# Substitutions in an antibody Fv against an XRE family transcriptional regulator

The target, an XRE family transcriptional regulator from Streptomycetaceae: MGERETWTTEEFGSSHGGAVGVLLADGTVPAPVVFGMISGTGGRSVSEWSVYDGGLAHGPRAAALRAVCSCGWSGPEHRLDWDVIGEQKLIEAAHGTADTCMEDWDTHTAEVDRSAIPLPETVTSLLTQLHEEIEKLAKISPLAAVRAARRMEVTAAQVGYWPAHDARRDATAEQAAAALGLNEDAARKLMARFGGWSPYR

The starting Fv, numbered sequentially along each chain: VH: EVQLVQSGAEVKKPGASVKVSCKASGYLFTSRAISWVRQAPGQRLEWMGYIQPFFATTKYNEKFTGRVTITRDTSASTAYMELSSLRSEDTAVYYCARDRNQSGSDDLNIFAYWGQGTLVTVSS VL: DIQMTQSPSSLSASVGDRVTITCRASQDIDDYLNWYQQKPGKAPKLLLYYTKLLKSGVPSRFSGSGSGTDYTLTISSLQPEDFATYFCQQGYDDPATFGGGTKVEIK

The predicted pose of the binder on its target:
């Protein structure tokens, strides 16, 4: 997929990467627009919604915008009215529609969070407090903050091993992905790193 | 739809503290900063500070530093603002407002959604 | 702190009129300027951000322009529902600061 603005959340990362998707009048997703050198190297592939204005060096005219997510989810279609847009730049004329797509994706990620397995408040509070203390430390001793962050990595590996190992008896990769709010590949890698899940399942 | 619902009006004496709540819905609570902004009668709006809810990262207007504390409860999708050592000039409507942009953006302080406001009256 | 100065402080206009409100920052704010509408007893509502980008659902009769220190909100054809107070706000530097407001009254 070509270059375009993407949205992520801190916890779910690229498992739920959102963007504005374009639909053509026939309901198909257009190919990315290639800019750059005629040679096979150095060209840039762009899929940003605002380039689909039907211009000569641009992409075909967008009929609708919708939110899309890397997890395969798509939001409602929002039709573009080219009689109203006229000769305006698409980015200025339809930015409000693009904002609506971002709000649709916000609703989607709220649903992802609601479907993930909840953490006890005590655990969340301790994680928040640790983060706050390390940020304070970074202001006076950057290397000490890096050491603290490294100890968090070591601690995560130690505390995550047996829960991940035990969970393989009761959960598939798909179920673990849903519980963690990750895609299956990310969940499989995480569970294999922690608790010896097979990287091939 | 994004909604921010604030706690009800408060009447306080000078020297007391007040804590105003702001319950958010319609989006992932931890994905956007929440700011607190007040408006005294006949005065302009004043930004008090924000919280980025995932890690509870805060930033305060120095005018209020030492008196304002912004917190949140992620399980309740609720942000809080506490103002201590109240004075009569703290009489104002206090708003919570959600940023348009995601946490960590360079272009914060775009107040896209607002709570209904909470009147705090400080009188002797 | 960056000071924001609005003018006029109030104005009266008829339905259909073009209304212009100006906002001046005490230093260059690199287009990080937002506009809000506030009706009596209600919270502010974002109209425009980053000088000229319309918030979703805001009518196209609202437009913004400007750069550097001088910014303008224009309502091209005033409607009865546009009776309100309008504020500018800079987001360039902390603390975020607001203009004093412009009250628009419909004749």
């Amino acid at each position: 997929m070509g270059e375009r603005e993407t949205w992520t959340t801190e916890e779910f990362g690229s498992s739920h990467g959102g963007a504005v998707g374009v639909l053509l009048a026939d309901g198909t997703v257009p190919a990315p627009v290639v800019f750059g050198m005629i040679s096979g190297t150095g060209g840039r592939s762009v899929s940003e919604w605002s380039v689909y204005d039907g211009g000569l060096a641009h992409g075909p005219r967008a009929a609708a915008l919708r939110a899309v997510c890397s997890c395969g989810w798509s939001g409602p279609e929002h039709r573009l009215d080219w009689d109203v847009i006229g000769e305006q730049k698409l980015i200025e004329a339809a930015h409000g529609t693009a904002d609506t797509c971002m709000e649709d994706w916000d609703t989607h990620t709220a649903e992802v969070d609601r479907s993930a397995i909840p953490l006890p408040e005590t655990v969340t509070s301790l994680l928040t407090q640790l983060h706050e203390e390390i940020e304070k430390l970074a202001k006076i001793s950057p290397l000490a903050a890096v050491r603290a962050a490294r100890r968090m990595e070591v601690t995560a590996a130690q505390v995550g091993y047996w829960p991940a190992h035990d969970a393989r008896r009761d959960a598939t990769a798909e179920q673990a992905a849903a519980a963690l709010g990750l895609n299956e590949d990310a969940a499989r890698k995480l569970m294999a790193r922690f608790g010896g899940w097979s990287p091939y399942r | 739809e994004v909604q921010l619902v604030q706690s009800g009006a408060e009447v306080k004496k000078p020297g007391a503290s007040v804590k105003v709540s702001c319950k958010a819905s319609g989006y992932l609570f931890t994905s956007r900063a929440i700011s607190w902004v007040r408006q005294a009668p006949g005065q302009r709006l004043e930004w008090m500070g924000y919280i980025q809810p995932f890690f509870a990262t805060t930033k305060y207007n120095e005018k209020f530093t030492g008196r304002v504390t912004i917190t949140r409860d992620t399980s309740a999708s609720t942000a809080y603002m506490e103002l201590s050592s109240l004075r009569s000039e703290d009489t104002a409507v206090y708003y919570c407002a959600r940023d348009r942009n995601q946490s960590g953006s360079d272009d914060l302080n775009i107040f896209a959604y607002w709570g209904q406001g909470t009147l705090v009256t400080v009188s002797s | 702190d960056i000071q924001m100065t609005q003018s006029p402080s109030s104005l009266s206009a008829s339905v259909g009129d073009r209304v212009t409100i100006t906002c001046r920052a005490s230093q260059d704010i690199d287009d990080y300027l937002n506009w809000y509408q506030q009706k009596p007893g209600k919270a502010p509502k974002l109209l425009l951000y980053y000088t000229k980008l319309l918030k979703s659902g805001v009518p196209s009769r609202f437009s913004g322009s400007g750069s550097g220190t001088d910014y303008t909100l224009t309502i091209s054809s005033l409607q009865p529902e546009d009776f309100a107070t309008y504020f500018c706000q800079q987001g360039y530097d902390d603390p975020a600061t607001f203009g004093g407001g412009t009250k628009v009254e419909i004749k």

The structures and effects described here came from a computational model and remain unverified predictions.

## Arginine in place of VH Tyr27, isoleucine in place of VH Leu28

In CDR-H1, Tyr27 grazed the target's Asp106 and Ala110, while Leu28 packed against Thr9, Thr109 and Asp113.

In simulations, this mutant was predicted to bind far less favorably than the starting design, which remained the lead. It had no reliable pose. Losing the aromatic ring or moving leucine's branch point may have spoiled the loop's fit.

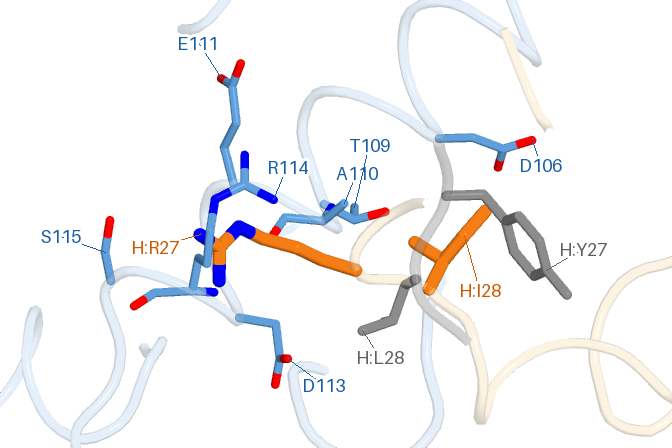
VH Arg27 and Ile28 laid onto the earlier pose near target Asp106, Thr109 and Asp113, with old side chains gray, new ones orange and target residues blue. Each close-up shows one of several predicted models, with close polar atoms joined by dashes; the text follows the consensus of the predictions, so the two can differ.

## Asparagine in place of VH Gln52, tyrosine in place of VH Phe55

In CDR-H2, Gln52 had no lasting target contact, and Phe55 rested against the target's His131.

Under these substitutions, predicted affinity moved downward. The model could not place the mutant confidently, leaving it unclear whether the shorter amide or the added hydroxyl was responsible.

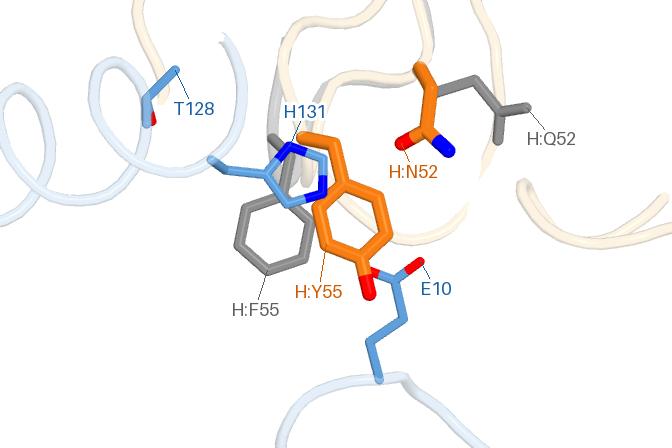
VH Asn52 and Tyr55 laid onto the earlier pose near target Glu10, Thr128 and His131.

## Tyrosine in place of VH Arg100, phenylalanine in place of VL Ser56

VH Arg100, in CDR-H3, formed a salt bridge with the target's Asp99. VL Ser56, in CDR-L2, lay against the target's Gly96.

The mutant's modelled grip was much looser than before, and its pose was uncertain. Tyrosine could not replace the positive charge, and phenylalanine may have been too bulky so close to the target helix.

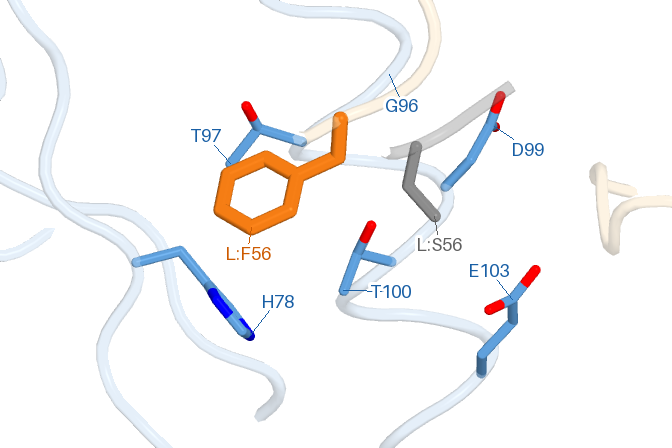
VL Phe56 near target Gly96, Asp99 and Thr100.

## Lysine in place of VH Arg32, leucine in place of VH Phe55

Arg32, in CDR-H1, made a salt bridge with the target's Asp106, while Phe55 packed on His131.

The mutant was predicted to bind less favorably than the current lead, with no dependable pose. Lysine kept the charge but lacked arginine's reach and forked hydrogen-bonding tip, and leucine offered histidine no flat ring. Either loss could have mattered.

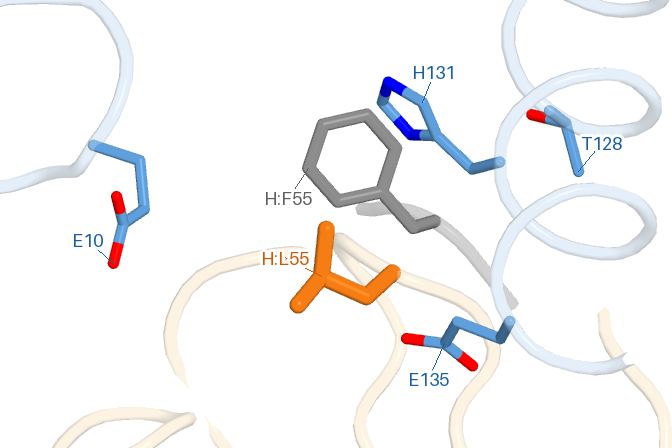
VH Leu55 near target Glu10, Thr128 and His131.

## Glycine in place of VH Arg100, asparagine in place of VH Tyr113

Both positions belonged to CDR-H3. Arg100 paired with the target's Asp99, and Tyr113 hydrogen-bonded to Glu103.

Computed affinity fell sharply, and no convincing pose emerged. The mutant probably lost its hold on both acidic side chains, and glycine may also have made the loop floppier.

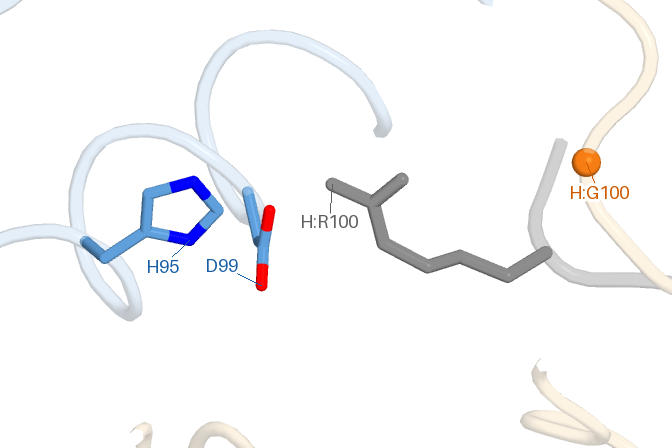
VH Gly100 near target His95 and Asp99.

## Leucine in place of VH Gln102, tyrosine in place of VL Leu53

VH Gln102, in CDR-H3, packed on the target's Trp7 and hydrogen-bonded to the backbone of Thr8. VL Leu53, in CDR-L2, leaned on the target's His95.

The predicted grip was tighter than before, and this mutant became the current lead, carrying both substitutions forward. VH Leu102 gave up the hydrogen bond but packed against the target's Trp7, Met102 and Trp105. VL Tyr53 kept the His95 contact, and nearby VL Tyr49 gained packing on the target's Asp99. Burying leucine among hydrophobic side chains was a plausible source of the gain, though the tyrosine may have contributed too.

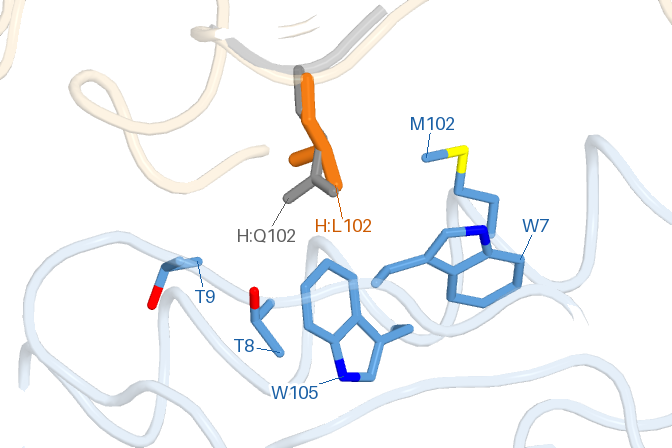
VH Leu102 near target Trp7, Met102 and Trp105.

## Lysine in place of VH Arg32, asparagine in place of VL Tyr49

VH Arg32 supplied a salt bridge to the target's Asp106. VL Tyr49, a framework residue, both packed against and hydrogen-bonded to the target's His95 and Asp99.

In simulations, the mutant was predicted to bind far less favorably than the current lead and could not be positioned reliably. Asparagine was probably too short to do the tyrosine's work, and lysine again may have been an imperfect stand-in for arginine.

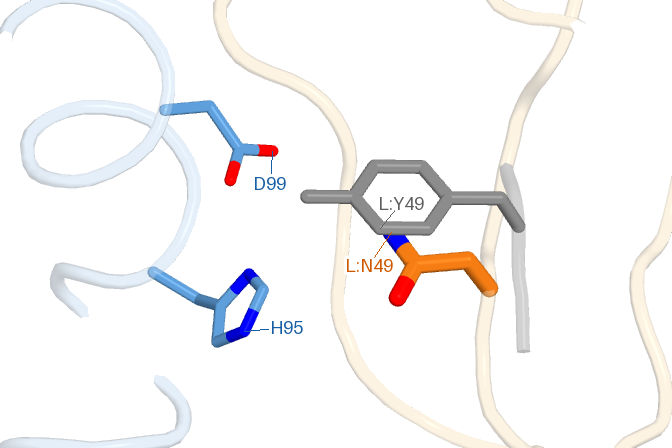
VL Asn49 near target His95 and Asp99.

## Tryptophan in place of VH Leu28, serine in place of VL Leu54

In the current lead, VH Leu28 nestled among the target's Thr9, Phe12, Thr109 and Asp113. VL Leu54, in CDR-L2, only brushed the target's Gly96 and Asp99.

Predicted affinity dropped steeply, and the pose was unresolved. Tryptophan may have overfilled a space suited to leucine, or serine may have removed support from CDR-L2.

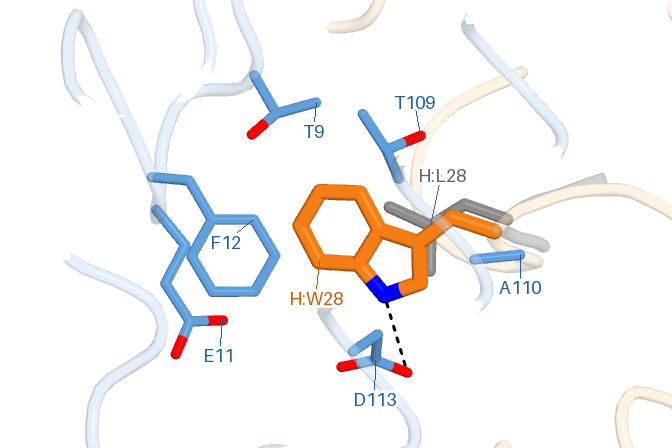
VH Trp28 near target Thr9, Phe12, Thr109 and Asp113.

## Isoleucine in place of VH Arg32, tyrosine in place of VH Phe54

Arg32 paired with the target's Asp106, and Phe54, in CDR-H2, lay against Glu10 and Glu11.

The computed grip was far looser than before, with no trustworthy pose. Isoleucine could not form the salt bridge, a likely cost that left the effect of tyrosine's hydroxyl unknown.

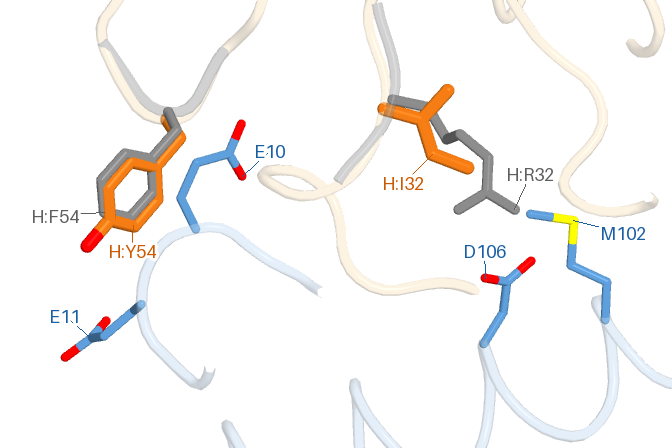
VH Ile32 and Tyr54 laid onto the earlier pose near target Glu10, Glu11 and Asp106.

## Tyrosine in place of VH Phe55, asparagine in place of VH Leu102

Phe55 packed on the target's His131, and Leu102 sat against Trp7, Met102 and Trp105.

The modelled mutant bound much less favorably than the current lead. Tyr55 still packed on the target's His131, but Asn102 only skimmed Trp7, Thr8, Trp105 and Asp106. VL Tyr49 also lost its packing on the target's Asp99. Asparagine was close to leucine in size, so its polarity was the likelier problem, although Tyr55 could have shared the cost.

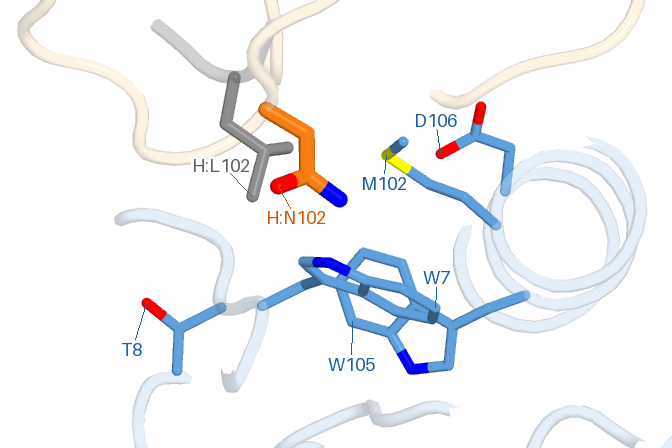
VH Asn102 near target Trp7, Met102, Trp105 and Asp106.

## Asparagine in place of VH Arg98, phenylalanine in place of VH Arg100

In the current lead, these CDR-H3 arginines formed salt bridges, Arg98 with the target's Asp106 and Arg100 with Asp99.

Under this pair, expected affinity moved far downward, and the model found no clear pose. Removing both positive charges probably left the loop poorly matched to the acidic helix opposite.

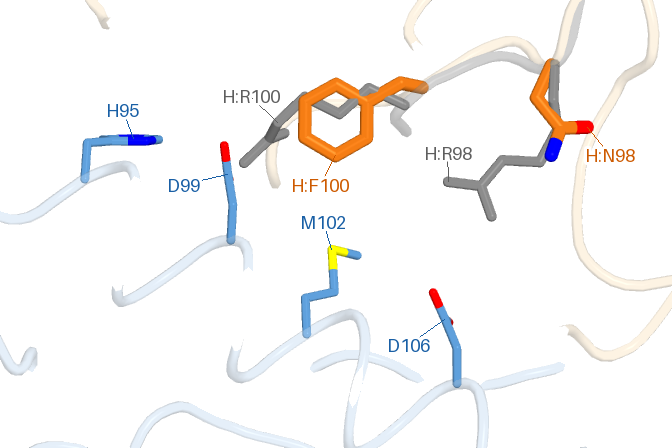
VH Asn98 and Phe100 laid onto the earlier pose near target Asp99, Met102 and Asp106.

## Leucine in place of VH Arg32, tyrosine in place of VH Leu102

Arg32 reached the target's Asp106, beside the patch of Trp7, Met102 and Trp105 that Leu102 covered.

The predicted grip loosened greatly, and the placement was doubtful. The salt bridge from position 32 was no longer possible, and tyrosine may have been too large or too polar at its tip for the hydrophobic patch.

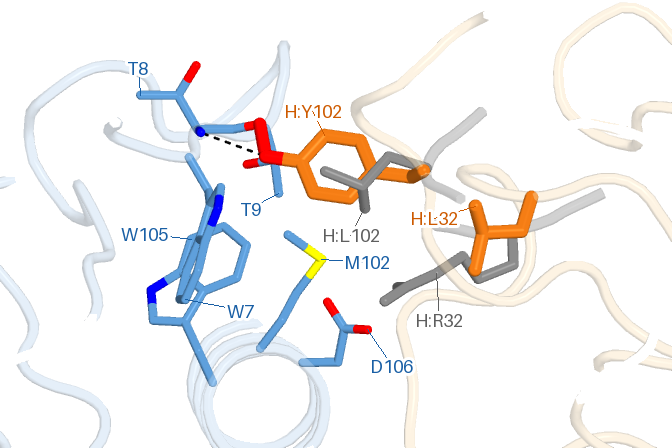
VH Leu32 and Tyr102 near target Trp7, Met102, Trp105 and Asp106.

## Alanine in place of VL Tyr49, tyrosine in place of VL Lys52

Tyr49 engaged the target's His95 and Asp99. Lys52, in CDR-L2, packed on the target's Glu92 and formed a salt bridge with it.

In simulations, this mutant was predicted to bind less favorably than the current lead. Neither new residue kept a stable target contact. Alanine apparently lacked the reach, and tyrosine the charge, to maintain this end of the interface.

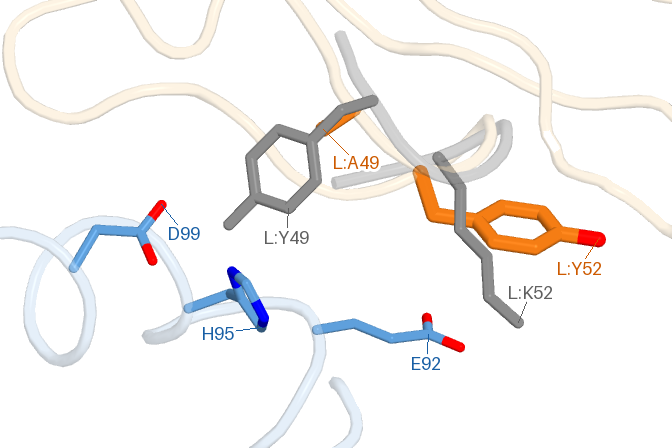
VL Ala49 and Tyr52 near target Glu92, His95 and Asp99.

## Phenylalanine in place of VH Leu28, serine in place of VL Tyr49

VH Leu28 packed among the target's Thr9, Phe12, Thr109 and Asp113. VL Tyr49 laid its ring and hydrogen bonds against the target's His95 and Asp99.

Computed affinity moved sharply downward. VH Phe28 still packed on the target, exchanging Thr109 for Glu11, while VL Ser49 was left just grazing the target's His95. Serine's hydroxyl evidently could not reach as far as tyrosine's, though the shifted packing at position 28 may also have hurt.

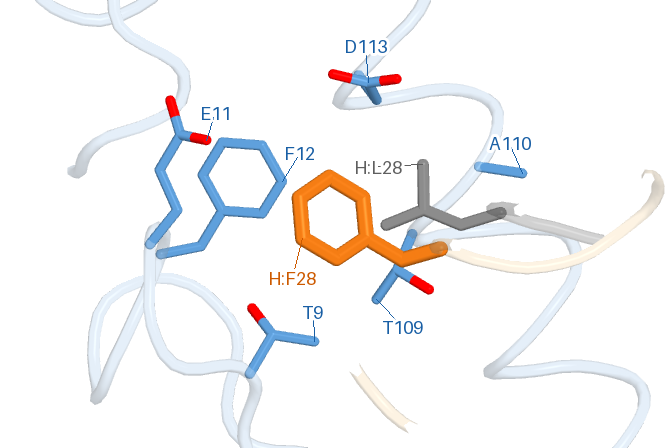
VH Phe28 near target Thr9, Glu11, Phe12 and Asp113.

## Phenylalanine in place of VH Arg100, asparagine in place of VL Tyr53

VH Arg100 paired with the target's Asp99, and VL Tyr53 rested on His95, a turn away on the same helix.

The modelled grip was much looser than before, without a credible pose. Every mutant lacking Arg100 had fared this way, which pointed to the salt bridge, but each carried another substitution. Here asparagine probably also gave up packing on the histidine.

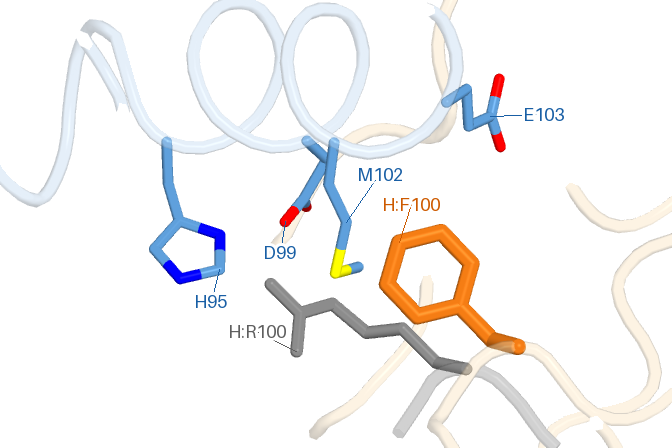
VH Phe100 near target His95, Asp99 and Met102.

## Glycine in place of VH Ala56, asparagine in place of VL Tyr32

VH Ala56, in CDR-H2, lightly touched the target's Thr128. VL Tyr32, in CDR-L1, made no persistent target contact.

The mutant was predicted to bind more favorably and became the current lead, with both substitutions retained. VH Gly56 brushed the target's Thr128 and Glu132, and VL Asn32 remained out of steady contact. These contacts did not explain the gain. Glycine may have let CDR-H2 relax, or asparagine may have acted indirectly on neighboring loops.

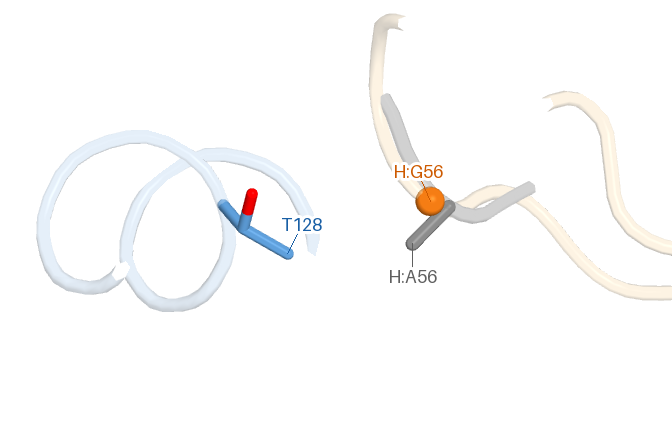
VH Gly56 near target Thr128.

## Threonine in place of VH Ser103, glutamate in place of VL Asp93

VH Ser103, in CDR-H3, made only glancing contact with the target's Glu10. VL Asp93, in CDR-L3, had no consistent partner on the target.

Predicted affinity hardly moved, and the current lead stood. VH Thr103 touched the target just as lightly, and VL Glu93 found no partner either. Both substitutions preserved the chemistry of peripheral positions, which probably explained the small effect.

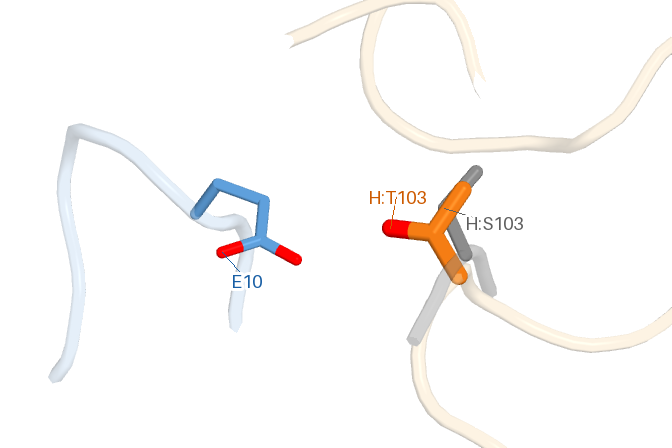
VH Thr103 near target Glu10.

## The final design

The best design carried leucine in place of VH Gln102, glycine in place of VH Ala56, tyrosine in place of VL Leu53 and asparagine in place of VL Tyr32. It was predicted to bind far more favorably than the start, with moderate confidence in the modelled interface.

Its sequence: VH: EVQLVQSGAEVKKPGASVKVSCKASGYLFTSRAISWVRQAPGQRLEWMGYIQPFFGTTKYNEKFTGRVTITRDTSASTAYMELSSLRSEDTAVYYCARDRNLSGSDDLNIFAYWGQGTLVTVSS VL: DIQMTQSPSSLSASVGDRVTITCRASQDIDDNLNWYQQKPGKAPKLLLYYTKYLKSGVPSRFSGSGSGTDYTLTISSLQPEDFATYFCQQGYDDPATFGGGTKVEIK

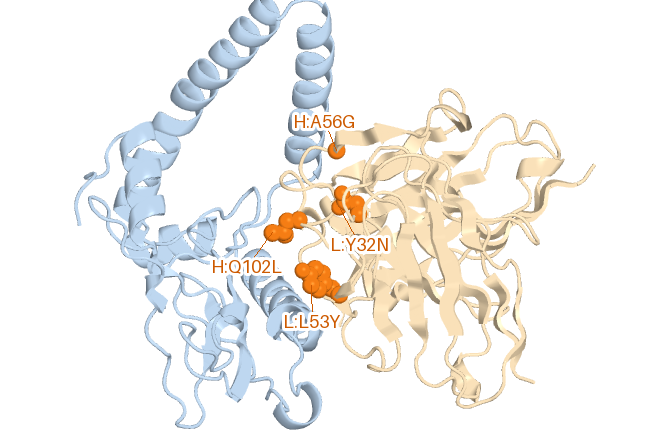
The whole final complex, with the target pale blue, the binder pale orange and side chains that differ from the start as orange spheres.

## What this target wants from a binder

The predictions favored positive charges along the target's acidic helix: VH Arg32 and Arg98 facing Asp106, VH Arg100 facing Asp99, VL Lys52 facing Glu92 and VL Lys55 facing Glu103. VH Tyr113 added a hydrogen bond to Glu103.

They also favored medium-sized hydrophobic side chains, with VH Leu102 against the target's Trp7, Met102 and Trp105, and VH Leu28 against Thr9, Phe12, Thr109 and Asp113. Aromatic rings carried much of the rest: VL Tyr49 on the target's His95 and Asp99, VL Tyr53 on Glu92 and His95, VH Phe54 on Glu10 and Glu11, and VH Phe55 on Glu10 and His131. VH Gly56 and VL Asn32 were favored as a pair, for unclear reasons.

The models argued against removing the salt bridges, shortening VL Tyr49, putting a polar residue at VH 102, or introducing large rings at VH 28, VH 102 or VL 56. Even lysine in place of VH Arg32 appeared only in mutants with lower predicted affinity. Because substitutions always came in pairs, each of these single-position preferences remained an inference.